# Shaping an antibody against the VPS28 N-terminal domain

A phenylalanine sat on a helix of our target, with leucines for neighbours and a stretch of acidic side chains nearby. That target was the N-terminal domain of vacuolar protein sorting-associated protein 28 (VPS28) from Saccharomyces cerevisiae, and the binder was an antibody Fv. All the structures and binding outcomes here came from computation, and none was measured.

The target: NQDISQLFHDEVPLFDNSITSKDKEVIETLSEIYSIVITLDHVEKAYLKDSIDDTQYTNTVDKLLKQFKVYLNSQNKEEINKHFQSIEAFCDTYNITASNAITRLERGIPITAEH

The starting design: VH: EVQLVESGGGLVQPGGSLRLSCAASGFILKYSYMNWVRQAPGKGLEWVGEIRRLSNTDTTHYAESVKGRFTISRDDSKNSLYLQMNSLKTEDTAVYYCARQINTVFFAENEDLLKAPWGQGTTVTVSS VL: DIVMTQTPLSLSVTPGQPASISCKSSQSLLNDYGDSLLNWVLQKPGQSPQRLIYEASNRDSGVPDRFSGSGSGTDFTLKISRVEAEDVGVYYCMQEYLPLTFGQGTKLEIK

Modelled complex:
């Protein structure tokens, strides 16, 4: 959880001019991917605790999966793929424990669709 | 280059045990879904089981015909996959392949990471 | 388990002529990303299997463009526009939506 704060907080003022426009786009895309991973893991846990129903869960997961696909198809995907080989590798790199989210992202299928 | 090499096959009597190995190169094996697939003489391909990593733990699943008798494991330091086969039956006679299954969502632009190699196979014969 | 049904199971083709193989799955292989998780695999005589097509229609690197895959959801087709001698072997469809399952295989021969 401390990694979320550190990943999204810039403890140094936002960038001097040495950061290229391409670098900023990659950082933004990685930040959005990170946000989707964390949010999805939260949604998965809430469903397991019966805090949300089947309809709320399925609609939310479908939305998050589609958002994830948009970021993966961005013009930055070559640069993003340089940073990790899989969602599991991404989570290892940033010390994220998001097992439920990884399963959904890799399959592209909410758990309610798996009979 | 992306490669898988199986070994450990041989002749074994019914009820015996055998351990197959699969050495991977050119990719980090623990981040891939890995499968064992077998092919009995003159027959088609049959899935045996899978292993995948999930938040630093391994999850395995097996075909009903081998459940309880076969165990898949992985040694990350050797980038190698294993199939422990116990209580072997004549019906287990086959060529055994390890095969990489990839999630193409992240790898669509990286040709090497899109590769899904099969090994050359290792032959297991279960016979009296 | 997802059942994969291939037709035909055997195909004899004059060189230079087209070939078509059908694969049907017992349930949809389509995920929320819009991908059909269906692969085509060729096993040439005496060799290990090799993937030709992934996600229904994407050719692997090095696969000749005479091979094409089509279909979505439950119905899939592999086409070879002009069969050549090196295309001989057994073709399998396989799904990756759940734990892997394979079609029965289609043996392609040159007549």
């Amino acid at each position: 959880n401390q990694d979320i704060s550190q990943l999204f907080h810039d403890e140094v003022p936002l960038f001097d001019n040495s950061i290229t426009s391409k670098d900023k786009e990659v950082i933004e895309t990685l930040s959005e991917i990170y946000s989707i991973v964390i949010t999805l893991d939260h949604v998965e846990k809430a469903y397991l605790k019966d805090s949300i129903d089947d309809t709320q869960y399925t609609n939310t997961v479908d939305k998050l999966l589609k958002q994830f696909k948009v970021y993966l198809n961005s013009q930055n995907k070559e640069e993003i793929n340089k940073h990790f080989q899989s969602i599991e590798a991404f989570c290892d790199t940033y010390n994220i424990t998001a097992s439920n989210a990884i399963t959904r992202l890799e399959r592209g299928i909410p758990i309610t669709a798996e009979h | 280059e992306v490669q898988l090499v199986e070994s450990g096959g041989g002749l074994v009597q019914p009820g015996g045990s055998l351990r197959l190995s699969c050495a991977a190169s050119g990719f980090i094996l623990k981040y891939s879904y890995m499968n064992w697939v077998r092919q009995a003489p003159g027959k088609g391909l049959e899935w045996v089981g899978e292993i995948r990593r999930l938040s630093n733990t391994d999850t395995t699943h097996y075909a009903e015909s081998v459940k309880g008798r076969f165990t898949i494991s992985r040694d990350d330091s050797k980038n190698s996959l294993y199939l422990q086969m116990n209580s072997l039956k004549t019906e287990d006679t086959a060529v055994y392949y390890c095969a990489r299954q990839i999630n193409t969502v992240f790898f669509a632009e990286n040709e090497d990471l899109l590769k899904a190699p099969w090994g050359q196979g290792t032959t297991v014969t279960v016979s009296s | 388990d997802i059942v994969m049904t291939q037709t035909p199971l055997s195909l004899s083709v004059t060189p230079g002529q087209p070939a078509s193989i059908s694969c049907k799955s017992s349930q949809s292989l389509l995920n929320d990303y819009g991908d059909s998780l269906l692969n085509w695999v060729l096993q040439k005589p005496g060799q290990s299997p090799q993937r030709l097509i992934y996600e229904a229609s994407n050719r692997d690197s090095g696969v000749p463009d005479r091979f094409s895959g089509s279909g979505s959801g439950t119905d899939f087709t592999l086409k070879i526009s002009r069969v050549e001698a090196e295309d001989v072997g057994v073709y399998y469809c396989m799904q990756e939506y759940l734990p892997l399952t394979f079609g029965q295989g289609t043996k392609l021969e040159i007549k």

Numbering ran sequentially along each chain, without an antibody scheme. I'll mark binder residues VH or VL, leaving the target's unmarked.

At the outset, VH Val105, VH Phe106 and VL Tyr33 gathered around that phenylalanine, Phe68. VH Tyr31 and VH Arg53 faced the acidic pair Glu88 and Asp92. This design was our first running best.

## Variant 1

Mutating VH Tyr31 to Asn, Arg53 to Asn, Asn103 to Asp and Phe107 to Asp was predicted to impair binding severely. No reliable pose emerged. Giving up both original partners of Glu88 and Asp92 while adding negative charge plausibly suited this acidic surface poorly.

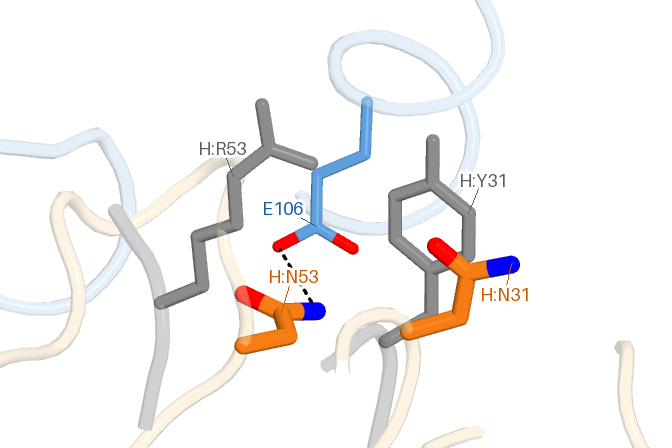
VH Tyr31 to Asn and Arg53 to Asn near Glu106, with the old binder overlaid on the new pose, old side chains gray, new ones orange and target residues blue. These views use one predicted model apiece and draw its polar contacts as dashes; the text goes by what most predictions agree on, which may be fewer bonds.

## Variant 2

VH Ser55 to Asn, Phe106 to Thr and Phe107 to Asn, with VL Tyr97 to Met, left predicted binding about level. VH Thr106 gave up the ring's packing against Phe68, Leu72 and Ile87 but hydrogen-bonded to the Gln85 backbone. VH Asn107 bonded to Asn81 and VH Val105 reached Ile87, perhaps compensating.

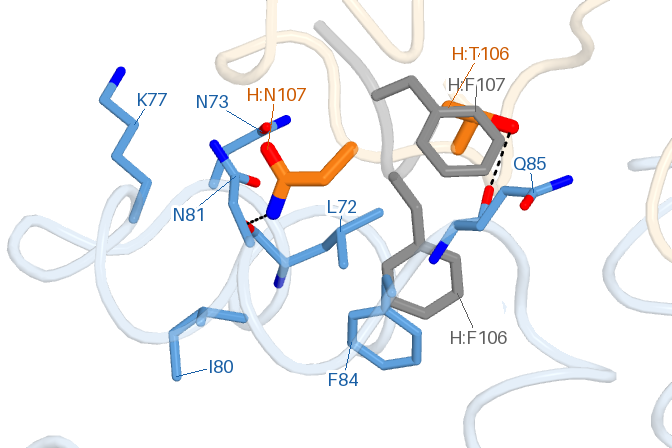
VH Phe107 to Asn and Phe106 to Thr beside Leu72, Asn81 and Gln85.

## Variant 3

VH Tyr33 to Asn with VL Leu98 to Tyr made little difference to predicted binding. The smaller asparagine kept a hydrogen bond to Glu106 but lost the packing, while the new tyrosine leaned on Arg107.

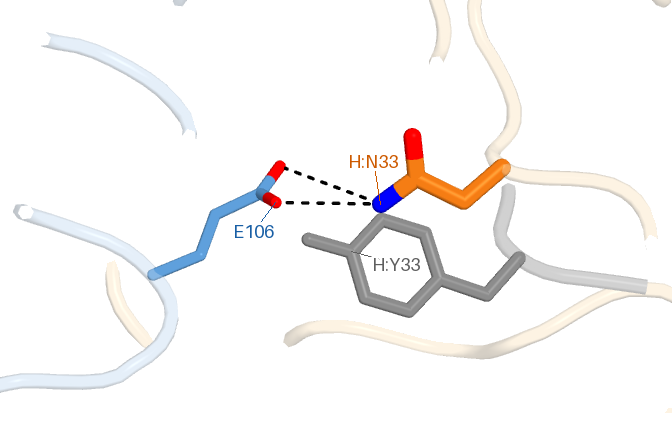
VH Tyr33 to Asn beside Glu106.

## Variant 4

With VH Arg53 to His and Ser55 to Tyr, predicted binding held steady. Histidine replaced the salt bridges to Glu88 and Asp92 with a hydrogen bond to Asp92. The tyrosine spread over Asn95, Ile96 and Thr97, and VH Arg52 paired with Glu88, possibly covering the loss.

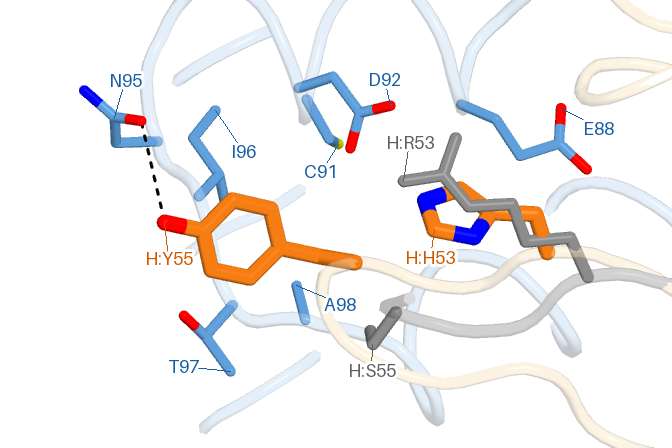
VH Ser55 to Tyr and Arg53 to His near Glu88, Asp92 and Asn95.

## Variant 5

VL Asp35 to Lys and Tyr97 to Ile were predicted to impair binding. The aspartate had formed a salt bridge with Lys69, and the tyrosine had rested on Ile109. Repulsion between lysines was a reasonable suspect, although the new pose was too uncertain to tell.

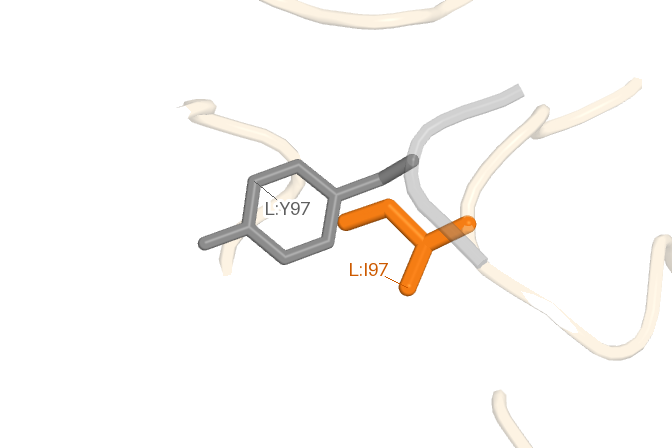
VL Tyr97 to Ile, with the old binder overlaid on the new pose and no target residue near enough to draw.

## Variant 6

VH Ser55 to Tyr, together with VL Asp32 to Asn, Tyr33 to Ile and Tyr97 to Trp, was predicted to impair binding. The pose was unresolved. VL Tyr33 had lain against Leu65, Phe68 and Lys69 while hydrogen-bonding to the Leu105 backbone, a double role that isoleucine probably could not fill.

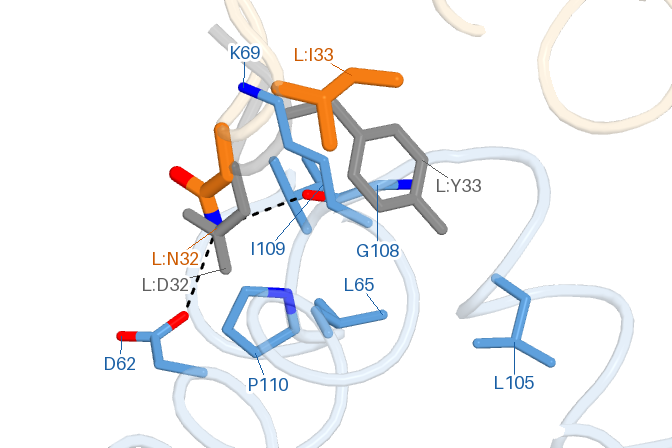
VL Asp32 to Asn and Tyr33 to Ile near Asp62, Leu65 and Leu105.

## Variant 7

Pairing VH Tyr33 to Lys with VH Phe107 to Asn was predicted to impair binding greatly. The tyrosine had bonded to Glu106, and the phenylalanine had covered Gln85 and Ser86. No dependable pose explained the drop, but variant 2 had tolerated the same asparagine, so context seemed to matter.

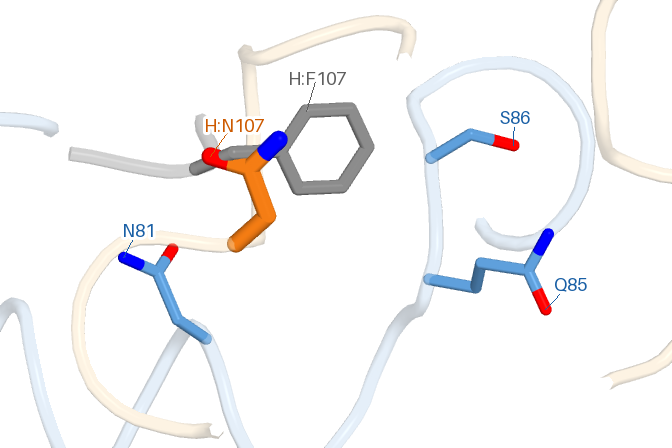
VH Phe107 to Asn near Asn81, Gln85 and Ser86.

## Variant 8

VH Leu54 to Asn and VL Asp32 to Arg had no clear effect on predicted binding. Arginine turned an awkward meeting of acids into a salt bridge with Asp62. However, the bridges from VL Asp35 to Lys69 and VH Arg53 to Glu88 disappeared, and the asparagine lost leucine's contact with Ile102.

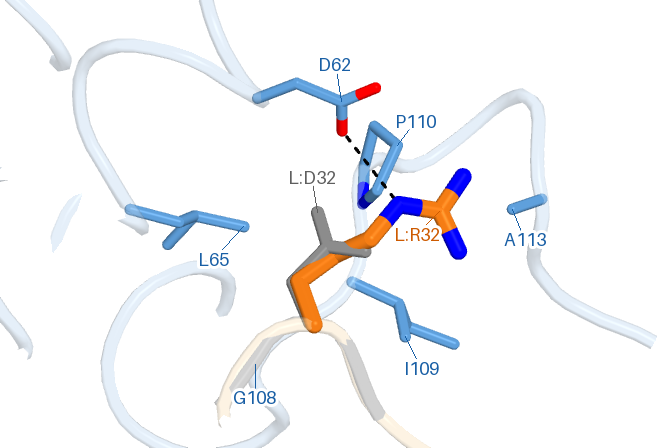
VL Asp32 to Arg beside Asp62, Leu65 and Pro110.

## Variant 9

After VH Asn103 to Pro and Glu109 to Tyr, predicted binding was much the same. Proline only grazed Glu106. The tyrosine removed a negative charge near Glu78 but found no lasting partner. The starting design was still the running best.

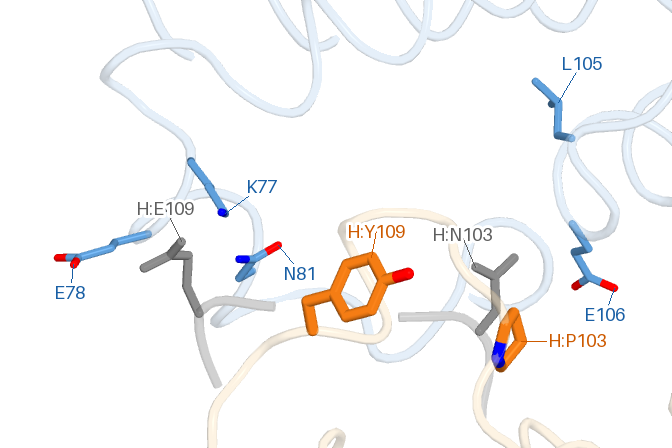
VH Asn103 to Pro and Glu109 to Tyr near Glu78 and Glu106.

## Variant 10

VH Tyr33 to Lys and Arg53 to Tyr were predicted to improve binding, giving a new running best. VH Tyr53 lay against Asp92 and hydrogen-bonded to it, while VH Arg52 picked up Glu88. The lysine lost the Glu106 contact and sat near the similarly charged Arg107, hardly an obvious benefit. The gain may have come from the second VH loop resettling.

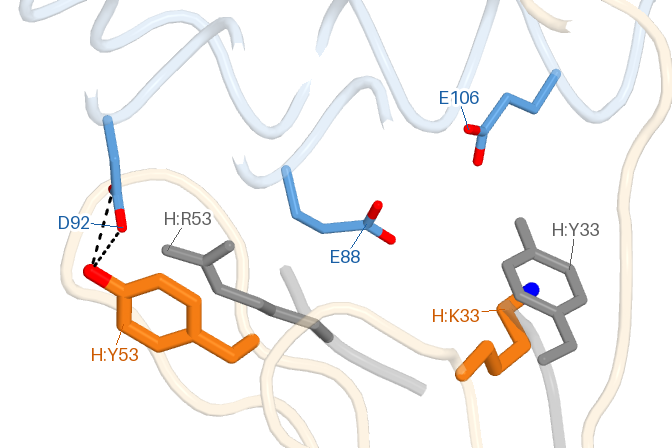
VH Arg53 to Tyr and Tyr33 to Lys near Glu88, Asp92 and Glu106.

## Variant 11

On that background, VH Lys33 to Tyr, Arg52 to Tyr, Leu54 to Asn and Thr104 to Val were predicted to improve binding slightly, and all were carried forward. The pose shifted. The restored VH Tyr33 met Arg107 without charge repulsion, and VH Asn54 bonded to the Ser99 backbone. Losing the salt bridges from VH Arg52 to Glu88 and Glu106 perhaps limited the gain.

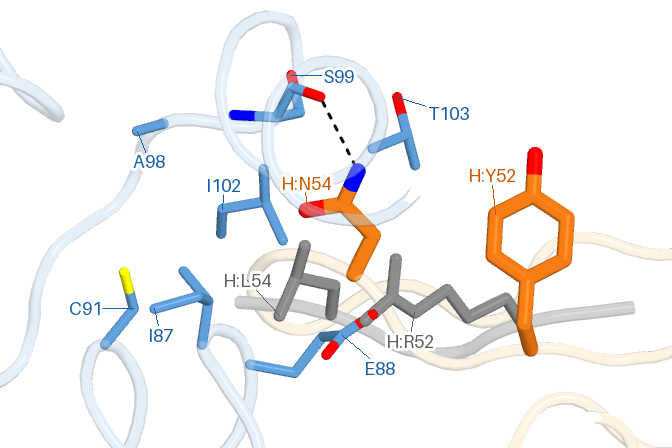
VH Leu54 to Asn and Arg52 to Tyr near Ser99, Ile102 and Thr103.

## Variant 12

VH Ile28 to Leu with VL Asn31 to His scarcely moved predicted binding. VH position 28 bonded to Gln85 through its backbone, which either residue could supply. The histidine stayed against Gly108 but lost the bond to the Arg107 backbone.

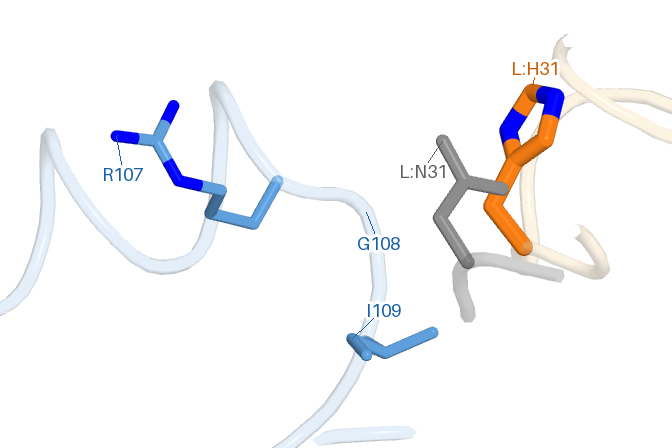
VL Asn31 to His beside Arg107, Gly108 and Ile109.

## Variant 13

VH Tyr53 to Arg and Asn103 to Pro were predicted to improve binding, and this became the running best. Arginine again bridged Glu88 and Asp92, and VH Tyr33 regained its bond to Glu106. Proline kept the contact with Glu106 and may have steadied its loop, though it had brought no gain in variant 9's combination. Neither mutation could take sole credit.

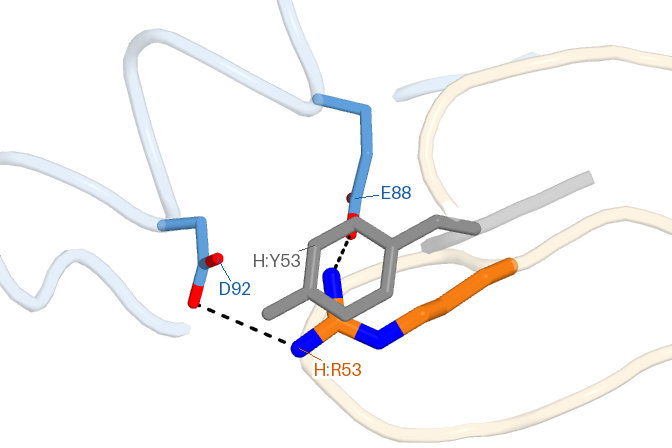
VH Tyr53 to Arg beside Glu88 and Asp92.

## Variant 14

VH Asn56 to Arg, Pro103 to Asn and Val104 to Thr, plus VL Leu98 to Gly, left predicted binding essentially unchanged. The arginine added a salt bridge to Asp92. Against that, VH position 104 lost its backbone bond to Glu106, VH Val105 left Phe68 and Leu72, and the glycine no longer reached Glu114.

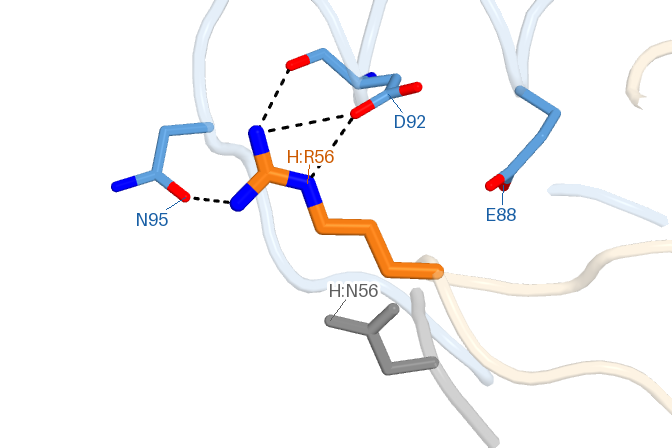
VH Asn56 to Arg near Glu88, Asp92 and Asn95.

## Variant 15

VH Val104 to Tyr and Val105 to His were predicted to be roughly neutral for binding. Both valines had paired backbone to backbone with Glu106. Histidine abandoned the hydrophobic patch around Phe68, while tyrosine bonded to Glu106 and the Ile87 backbone, apparently an even trade.

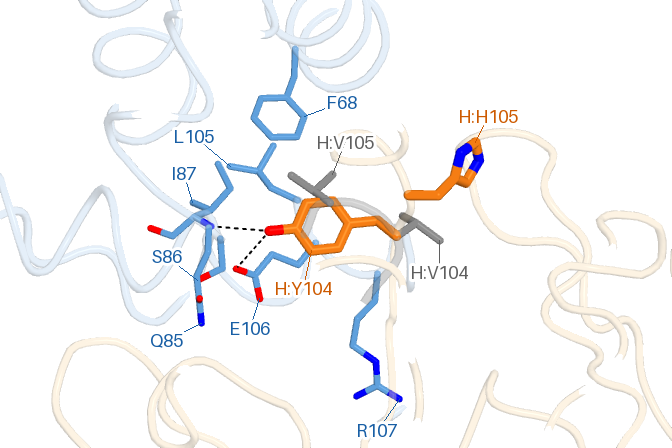
VH Val104 to Tyr and Val105 to His near Phe68, Ile87 and Glu106.

## Variant 16

VH Tyr31 to Phe, Arg53 to Leu and Phe107 to Tyr, with VL Tyr33 to Asp, were predicted to impair binding sharply. No trustworthy pose remained. Likely costs included losing the hydroxyl and positive charge that had faced Asp92, and placing an acid where a ring had covered Leu65 and Phe68.

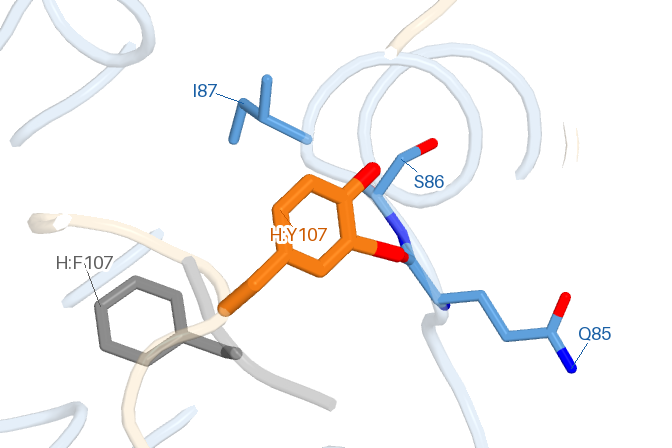
VH Phe107 to Tyr near Gln85, Ser86 and Ile87, with the old binder overlaid on the new pose.

## What the target asked of a binder

The overall best was variant 13, predicted to bind far better than the start. Its net mutations were all in VH: Arg52 to Tyr, Leu54 to Asn, Asn103 to Pro and Thr104 to Val.

The final design: VH: EVQLVESGGGLVQPGGSLRLSCAASGFILKYSYMNWVRQAPGKGLEWVGEIYRNSNTDTTHYAESVKGRFTISRDDSKNSLYLQMNSLKTEDTAVYYCARQIPVVFFAENEDLLKAPWGQGTTVTVSS VL: DIVMTQTPLSLSVTPGQPASISCKSSQSLLNDYGDSLLNWVLQKPGQSPQRLIYEASNRDSGVPDRFSGSGSGTDFTLKISRVEAEDVGVYYCMQEYLPLTFGQGTKLEIK

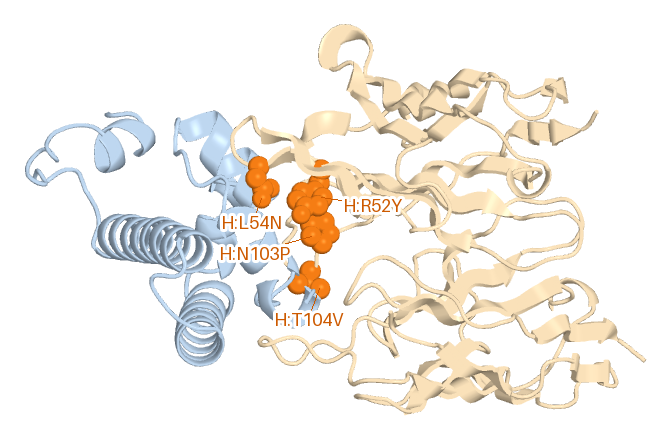
The whole final complex, with the target pale blue, the binder pale orange and side chains that differ from the start as orange spheres.

So what did the predictions favor? At Glu88 and Asp92, they favored hydrogen-bond donors and positive charge, supplied by VH Lys30, VH Tyr31 and VH Arg53. Histidine and tyrosine also served at VH position 53.

Around Leu65, Phe68 and Leu72, the favored design offered nonpolar surface through VL Tyr33, VH Val105 and VH Phe107, although those VH positions tolerated polar residues when neighbours changed too. Between the two regions, VH Asn54 and VH Tyr33 supplied hydrogen bonds to Thr103, the tyrosine also reaching Glu106. The valines following VH Pro103 paired with the Glu106 backbone.

The predictions argued against replacing VH Tyr31 or VL Tyr33, putting asparagine or leucine at VH position 53, or reversing the charge facing Lys69, though each warning came from combined mutations. Above all, they favored keeping the acidic and hydrophobic patches engaged together, since a new salt bridge brought no clear gain in variants 8 and 14, where other contacts slipped.